# Editing a nanobody against a FlgN family protein

The target, a FlgN family protein from Halobacteroidaceae: MVTKLIEILQAEYQIYQELYRLSEEKQEIIIDNRVEDLLEIIEEEQKEVQKIDQLEGKRIDILEKIAAKNSLQEGELSFDKLIELISEPQKSQLQEIRSDILELLEELQEINEINANLIRESLQLTDYTLELLTNSNIGKTNTYQKPGDKGQDSSDQQRRIIDQKV

The starting nanobody: EVQLVESGGGLVQPGGSLTLSCAASGFTFGLYYMAWYRQAPGKKRELVAFINVLGSTNYMDSVKGRFTISRDNAKNSVYLQMNSLRAEDTAVYYCAARGLFSYGPSWGQGTLVTVSS

Here is the predicted structure of the unmutated complex.
Amino acid sequence: MVTKLIEILQAEYQIYQELYRLSEEKQEIIIDNRVEDLLEIIEEEQKEVQKIDQLEGKRIDILEKIAAKNSLQEGELSFDKLIELISEPQKSQLQEIRSDILELLEELQEINEINANLIRESLQLTDYTLELLTNSNIGKTNTYQKPGDKGQDSSDQQRRIIDQKV
Amino acid sequence: EVQLVESGGGLVQPGGSLTLSCAASGFTFGLYYMAWYRQAPGKKRELVAFINVLGSTNYMDSVKGRFTISRDNAKNSVYLQMNSLRAEDTAVYYCAARGLFSYGPSWGQGTLVTVSS
């Protein structure tokens, strides 16, 4: 179970790396005012987010099984508790991937904030209503503003993540 | 130790606005999914809005377009901007957090929102 958890986290980390690469490319596209390329890269970002949503569901299922196997109730399994239950080399692997994910998420937040500011500035300078063309899912914190099922699928996954037995 | 403290609840007229805040401590905030739940009298607690570690958000159908969840990782805080409030939004609102390694959410104590004329 812990080996599978580490594999899922490693897969999530690779997707976060791809999202960071896309965010760097998106920054260049925004600066160069390449609107068609921006729409394409937003689509690529959405595909990567869908992969994250699927992996997060699997991660929660595994954590539930680990908690049940160790007779832990809701709220009793945490990173510190999980580390107490496992041995090397899995303990070190889990600590490393946790640190790597945190660092990368911080970098992602920073570059996404820069990109949002750049889009906002571009809209002001050109006096466009670029919201429909450039950031239908990104310029707001809602990546699922478009009509369609993608927001519903992510909503179901996110609800499972949070809406686990109260 | 995970601690979540809600604030910003109160009495507001229909059509009004409120901003709920949740201050978080005792955990690595950037690794946590954050959510707002609500519980009306005699009802089960229901998910209102949630925001993941990437900043992606989701909302229950009845609040879409009226409520906005956001997070500020530098301040370890999550917010719920509630606009165009209706009587049916009356409830105790709870902040919730779930980490990448957690089983089950951690809960705040709740803040009451009353929408009444």
């Amino acid at each position: 179970m812990v080996t599978k958890l580490i594999e899922i986290l490693q897969a999530e980390y690779q997707i976060y790396q791809e999202l960071y690469r896309l965010s760097e490319e998106k920054q260049e596209i925004i600066i160069d005012n390449r609107v068609e390329d921006l729409l394409e890269i937003i689509e690529e970002e959405q595909k990567e987010v869908q992969k994250i949503d699927q992996l997060e569901g699997k991660r929660i299922d595994i954590l539930e099984k680990i908690a049940a196997k160790n007779s832990l109730q809701e709220g009793e399994l945490s990173f510190d508790k999980l580390i107490e239950l496992i041995s090397e080399p899995q303990k070190s692997q889990l600590q490393e991937i946790r640190s790597d994910i945190l660092e990368l998420l911080e970098e992602l937040q920073e570059i996404n904030e820069i990109n949002a500011n750049l889009i906002r500035e571009s809209l002001q300078l050109t006096d466009y209503t670029l919201e429909l063309l450039t950031n239908s899912n990104i310029g707001k914190t809602n990546t699922y503003q478009k009509p369609g099922d993608k927001g519903q699928d992510s909503s179901d996954q996110q609800r499972r993540i949070i809406d686990q037995k109260v | 130790e995970v601690q979540l403290v809600e604030s910003g609840g109160g009495l507001v007229q229909p059509g009004g606005s409120l901003t709920l805040s949740c201050a978080a401590s005792g955990f690595t905030f950037g690794l946590y999914y954050m959510a707002w739940y609500r519980q009306a009298p005699g009802k089960k607690r229901e998910l209102v809005a949630f925001i993941n570690v990437l900043g992606s958000t989701n909302y229950m159908d009845s609040v879409k377009g009226r409520f906005t969840i956001s997070r500020d990782n530098a301040k370890n805080s999550v917010y719920l901007q509630m606009n165009s409030l209706r009587a049916e939004d009356t409830a105790v609102y709870y902040c919730a957090a779930r980490g990448l390694f957690s089983y089950g959410p951690s809960w705040g104590q709740g803040t009451l929102v009353t929408v009444s004329s």

The site spans several target helices and a loop running from Leu72 to Ser78. The binder's CDR1 lies against target Arg98, Leu102, Glu56 and Arg59, and CDR2 meets target Tyr16, Ile52 and Leu105. CDR3 reaches both the helices and the loop. Residues are numbered sequentially along each chain, without an antibody numbering scheme.

Every structure and outcome here is a computed prediction, and none is measured. Each mutant is built from the best design so far, called the template, and compared with it.

## The CDRs along the target helices

Q: Is binding better after S102I, or not?

A: Not. It is predicted to be worse. Binder Ser102 only grazes target Leu63 and Leu77, and with isoleucine the model finds no reliable pose. Although those neighbors are hydrophobic, there may be little room for a larger side chain.

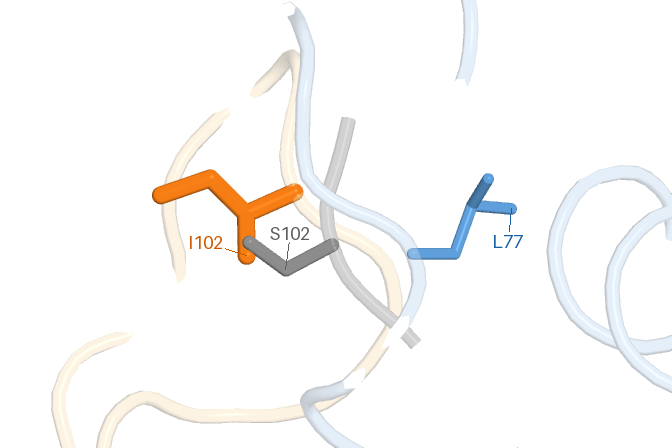
The S102I edit beside target Leu77, with the old side chain in gray, the new one in orange and the target in blue. Dashes in these pictures mark polar contacts in a single prediction; the text goes by what most predictions agree on, which may be fewer bonds.

Q: Would the mutant with L31I and F101P bind more weakly than the template, or more strongly?

A: Far more weakly, by prediction. Binder Leu31 rests on target Arg98 and Leu102, while Phe101 sits in a largely hydrophobic pocket formed by target Leu9, Phe79, Leu94 and Arg98. The mutant has no dependable pose. Trading the ring for a rigid proline is a plausible cause, but the two edits are not separated.

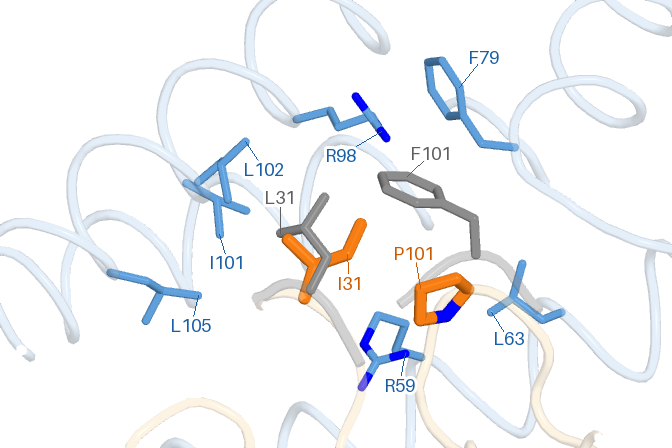
L31I and F101P laid onto the template's pose, with target residues including Phe79, Arg98 and Leu102.

Q: Is the L100P mutant worse at binding than the template?

A: Yes, it is predicted to be much worse. Binder Leu100 lies against target Arg59 and hydrogen-bonds to it through the backbone. With proline, the binder cannot be placed with confidence, perhaps because the constrained backbone distorts CDR3.

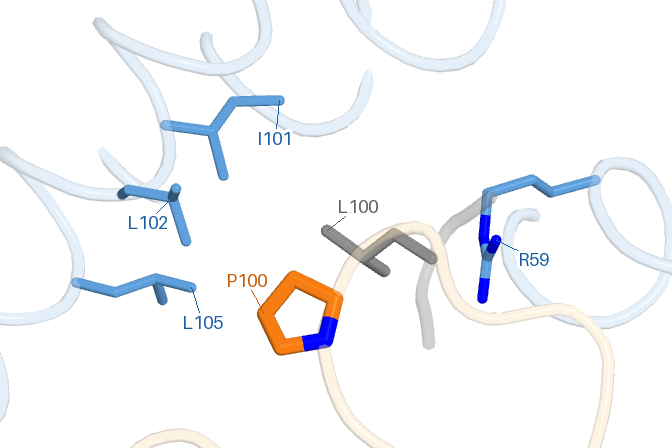
L100P with target Arg59, Ile101, Leu102 and Leu105.

Q: Is binding better after L31F and N52I together, or not?

A: Not. Predicted binding is far worse. Binder Leu31 contacts target Arg98 and Leu102, and Asn52 just brushes target Asp53. No convincing pose remains after the edits. The larger ring may crowd the helix, or isoleucine may suit an acidic neighbor poorly, but neither edit can be blamed alone.

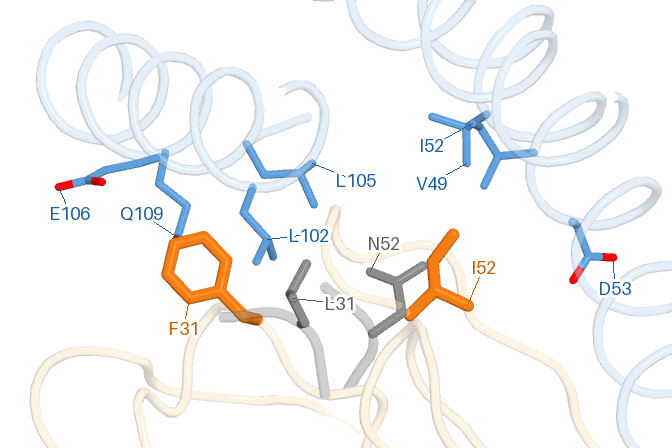
L31F and N52I with target residues including Asp53, Leu102 and Leu105.

## The periphery and the target loop

Q: Would the mutant with F50S and G104Y bind more weakly, or more strongly?

A: Probably neither; the predictions are roughly equal. Binder position 50 makes no lasting target contact with either residue. Gly104 skims target Glu74 and Gly75, and Tyr104 packs against Glu74. However, the pose shifts, and binder Tyr103 loses its own contact with Glu74 and its backbone bond to Gly75. Gain and loss may cancel, and neither edit is kept.

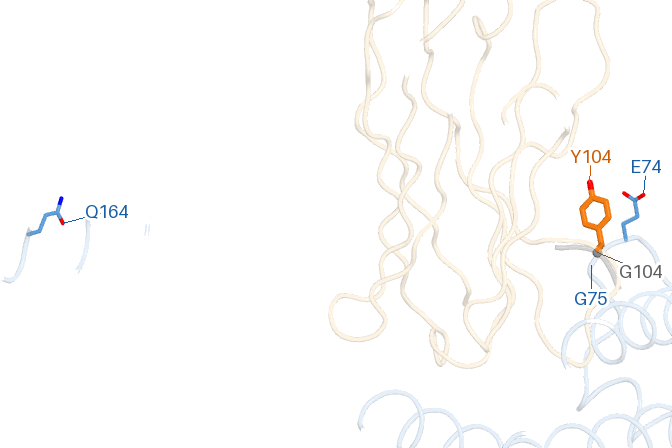
G104Y with target Glu74, Gly75 and Gln164.

Q: Is the N58L mutant worse at binding than the template?

A: No, it is modelled as equivalent. Neither asparagine nor leucine at this CDR2 position touches the target consistently, which likely explains the indifference. The starting design remains the template.

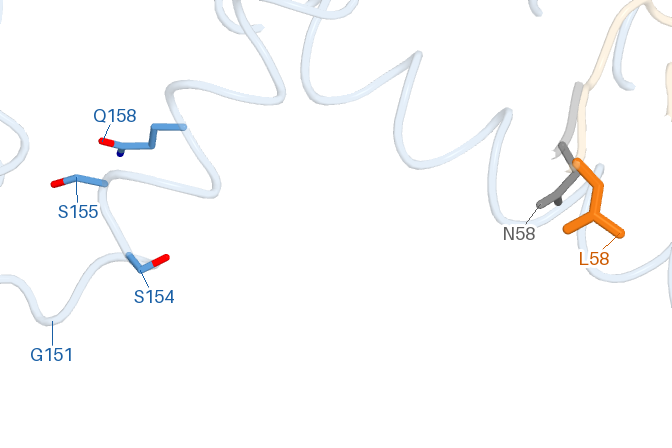
N58L with target Gly151, Ser154, Ser155 and Gln158.

Q: Is binding better after Y103D, or not?

A: Better, yes, in the prediction. Binder Tyr103 lies across target Glu64, Ala67, Gln73, Glu74 and Leu77, with backbone-to-backbone bonds to Gly75 and Leu77. Asp103 nestles against target Leu63, Glu64, Ala67, Gly75 and Leu77, and hydrogen-bonds to the backbone of Gly75, Glu76 and Leu77. A short hydrogen-bond acceptor seems to suit this loop's backbone amides better than a bulky ring. Y103D enters the template.

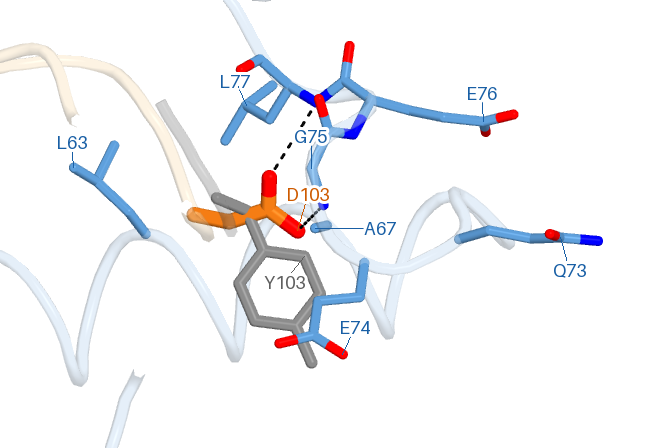
Y103D with target Leu63, Ala67 and the loop from Gln73 to Leu77.

## CDR1 and the middle of CDR3

Q: Would the mutant with T28I and L100G bind more weakly, or more strongly?

A: Much more weakly, the model suggests. Binder Thr28, in CDR1, hydrogen-bonds to target Arg98 and touches Leu102, while binder Leu100 holds target Arg59. The mutant yields no trustworthy pose. Isoleucine removes a hydroxyl, and glycine removes packing surface and loosens the backbone, so either edit or both could be responsible.

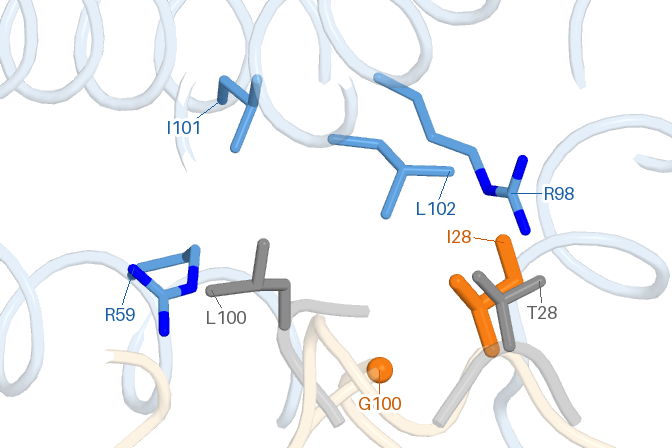
T28I and L100G laid onto the template's pose, with target Arg59, Arg98, Ile101 and Leu102.

Q: Is the mutant with G30R and D103N worse at binding than the template?

A: No, it is predicted to be better. In CDR1, Gly30 hardly reaches target Leu105, whereas Arg30 stretches along target Leu102, Leu105 and Glu106 and hydrogen-bonds to Gln109. Binder Asn103 keeps aspartate's bonds to the target loop and adds the backbone of Gln73. Binder Arg98 also gains a salt bridge with target Glu64. This mutant alone cannot divide the credit, and both edits join the template.

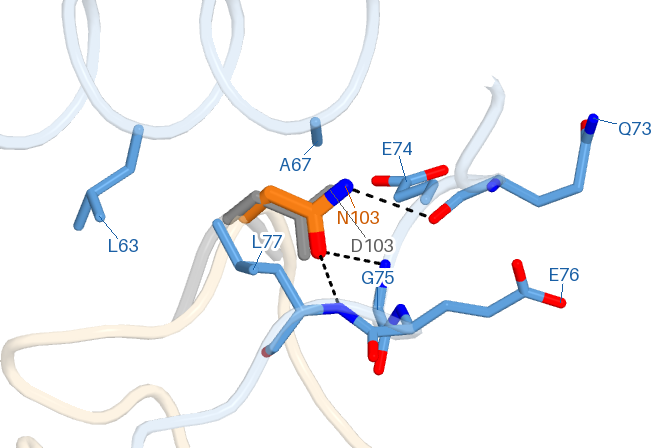
D103N with target Leu63, Ala67 and Gln73 through Leu77.

Q: Is binding better after F101R, or not?

A: Not. It is expected to be far worse. Binder Phe101 occupies the pocket of target Leu9, Phe79, Leu94 and Arg98, and with arginine no reliable pose emerges. Burying a positive charge among hydrophobic residues, next to another arginine, is probably costly.

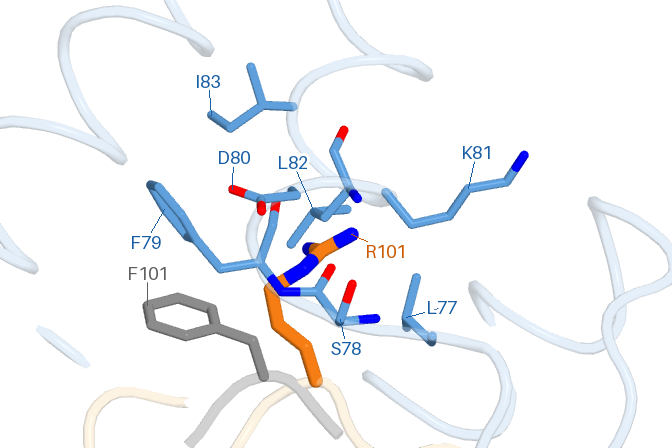
F101R laid onto the template's pose, with target Leu77 through Ile83, including Phe79.

## CDR3 beside the target loop

Q: Would the N103G mutant bind more weakly, or more strongly?

A: More weakly, by prediction. Binder Asn103 bonds to the backbone of target Gln73, Gly75, Glu76 and Leu77, but glycine has only a backbone bond to Leu77. The pose shifts, and binder Thr28 and Arg30 leave target Leu102, with Thr28 also losing its bond to target Arg98. New bonds from binder Arg30 and Val53 to target Gln109, and from binder Asn52 to target Glu56, apparently do not compensate.

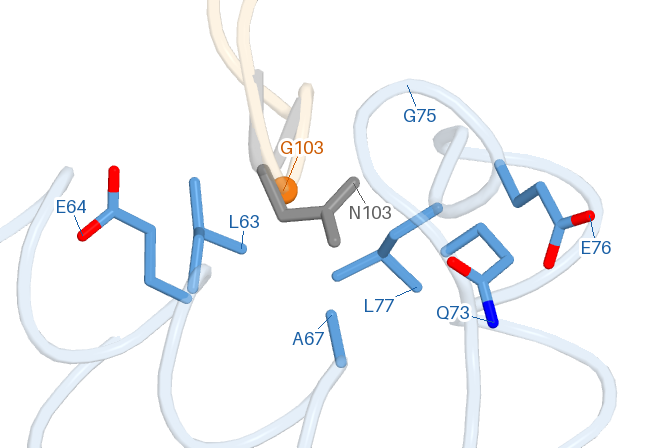
N103G with target residues including Gln73, Gly75, Glu76 and Leu77.

Q: Is the N103D mutant worse at binding than the template?

A: Yes, its computed binding is worse. Aspartate still bonds to the backbone of target Gly75, Glu76 and Leu77, but loses Gln73. Because binder Arg30 stays, this comparison isolates an advantage for asparagine. Its amide can donate hydrogen bonds as well as accept them, and being neutral may help near target Glu64 and Glu74.

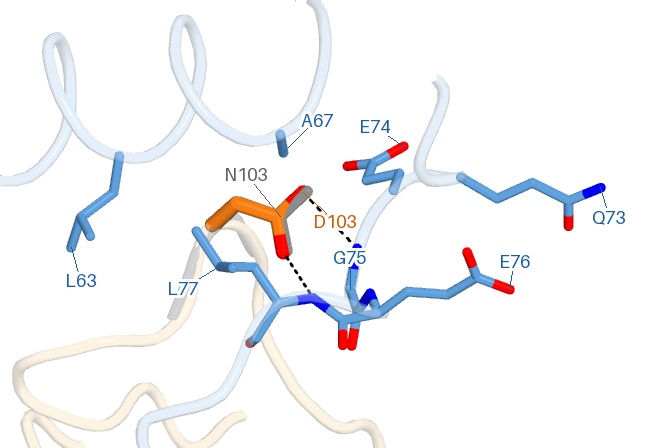
N103D with target Leu63, Ala67 and Gln73 through Leu77.

Q: Is binding better after G99Q, or not?

A: Not. It is modelled as worse. Binder Gly99 lightly touches target Arg59, and glutamine makes only a glancing contact with target Ser78. Binder Val53 gains a backbone bond to target Gln109, but Thr28 loses its bond to target Arg98, and both Thr28 and Arg30 come off target Leu102. A side chain here may alter how the binder sits, at the expense of CDR1.

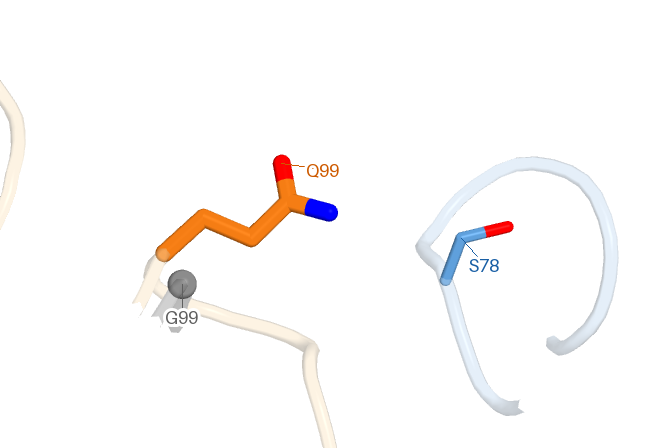
G99Q with target Ser78.

Q: Would the G104T mutant bind more weakly, or more strongly?

A: Far more weakly, according to the model. Where glycine scarcely meets the loop, threonine packs against target Glu74 and bonds to the backbone of Gly75. Yet the pose moves. Binder Asn103 picks up target Leu63 but loses its bond to Gln73, binder Arg98 loses its salt bridge to target Glu64, and binder Leu54 leaves target Leu19. Tyrosine is tolerated here alongside F50S in an earlier template, so size alone is an unlikely explanation. Threonine's branching near the backbone may matter more.

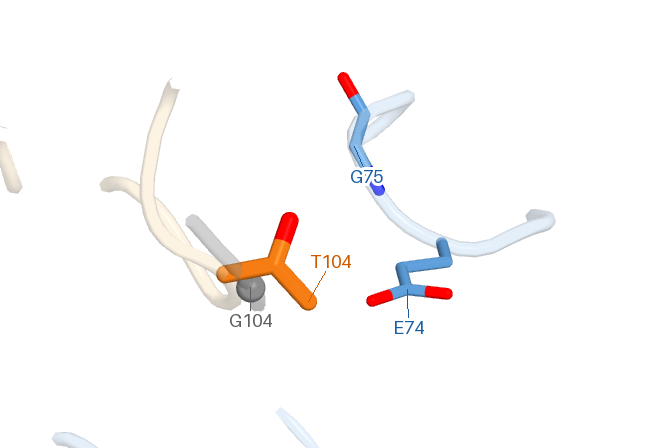
G104T with target Glu74 and Gly75.

## CDR3 in and around the pocket

Q: Is the F101Y mutant worse at binding than the template?

A: Yes, it is predicted to be much worse. Tyrosine retains phenylalanine's contacts with target Leu9, Phe79, Leu94 and Arg98 and adds Leu82, so the contacts do not explain the drop. One possibility is the cost of burying a hydroxyl without a hydrogen-bond partner.

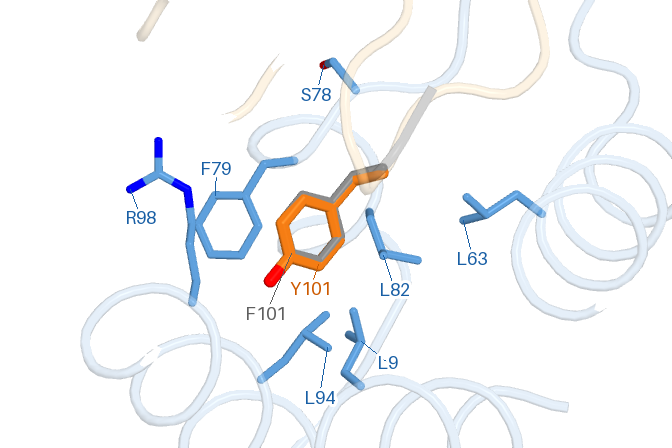
F101Y with target residues including Leu9, Phe79, Leu82, Leu94 and Arg98.

Q: Is binding better after L100V, or not?

A: Better, yes, as modelled. Valine keeps leucine's packing and backbone bond with target Arg59 and gives up a contact with target Ile101, so no new contact accounts for the gain. A compact, branched side chain may steady CDR3 in a shape that proline cannot adopt and glycine holds poorly. L100V enters the template.

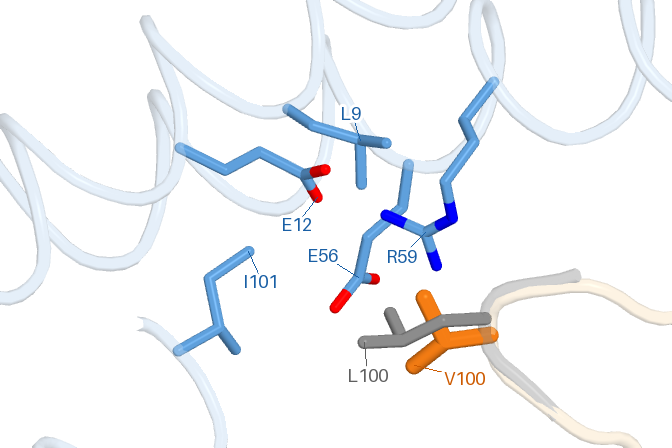
L100V with target Leu9, Glu12, Glu56, Arg59 and Ile101.

Q: Would the S102D mutant bind more weakly, or more strongly?

A: Much more weakly, in the prediction. Like serine, aspartate only brushes target Leu63 and Leu77, and it also grazes Ser78. The pose shifts, breaking binder Thr28's bond to target Arg98 and parting binder Arg30 from target Leu105 and binder Pro105 from target Glu74. Together with S102I, this suggests a position that prefers a small side chain, with charge perhaps an added burden.

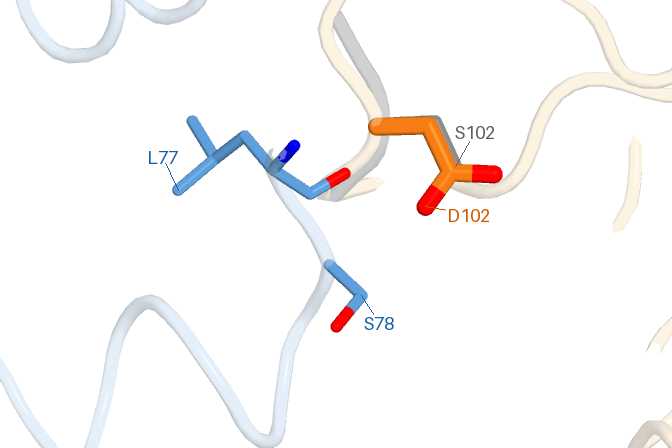
S102D with target Leu77 and Ser78.

Q: Is the N103Y mutant worse at binding than the template?

A: Yes, predicted binding is far worse. Tyrosine packs broadly, hydrogen-bonds to target Glu64 and makes backbone bonds with Gly75 and Leu77, but lacks asparagine's bonds to Gln73 and Glu76. Binder Arg98 loses its salt bridge, and binder Pro105 leaves target Glu74. As with Y103D, a close polar fit to the loop appears to count for more than bulk.

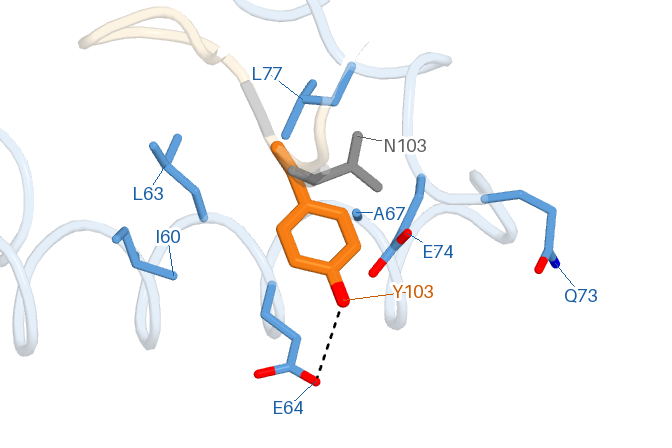
N103Y with target residues including Leu63, Glu64, Ala67, Glu74 and Leu77.

## The whole interface

The best design overall carries G30R, L100V and Y103N, the last reached by way of aspartate. It is predicted to bind far better than the starting nanobody, and its interface is modelled with confidence.

Its sequence: EVQLVESGGGLVQPGGSLTLSCAASGFTFRLYYMAWYRQAPGKKRELVAFINVLGSTNYMDSVKGRFTISRDNAKNSVYLQMNSLRAEDTAVYYCAARGVFSNGPSWGQGTLVTVSS

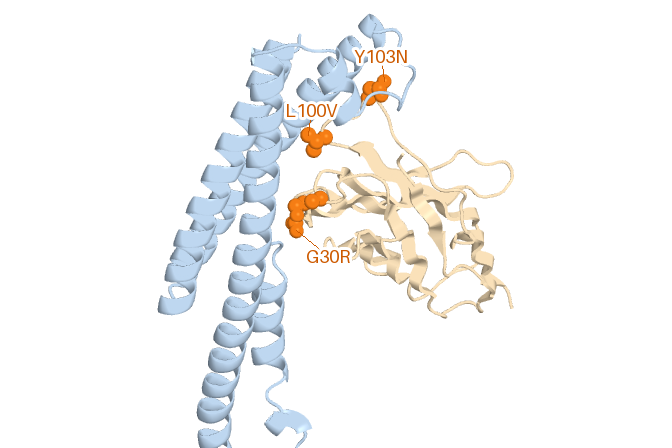
The final complex, with the target in pale blue, the binder in pale orange and the side chains that differ from the start as orange spheres.

The predictions favor a binder whose CDR3 holds both the hydrophobic pocket and the target loop. At binder position 101 they favor phenylalanine, against target Leu9, Phe79, Leu94 and Arg98, and strongly disfavor a positive charge or even an added hydroxyl. At 103 they favor a short, neutral amide that bonds to the loop backbone: asparagine outperforms aspartate, glycine and tyrosine. At 100, beside target Arg59, valine is preferred to leucine, and proline fares badly.

Around this core, the favored design pairs binder Arg98 with target Glu64, and binder Tyr33 with target Glu56 and Arg59. Binder Thr28, Arg30 and Leu31 line the target helix from Arg98 to Gln109, although their separate contributions are not established. Edits at binder positions 50 and 58, which lack steady target contact, appear to be tolerated.

The predictions also favor keeping binder Gly99, Ser102 and Gly104. They hardly touch the target, yet no larger replacement tried improves predicted binding, and several disturb contacts well away from the edit. Against this target, light contact in CDR3 is a poor reason to add bulk.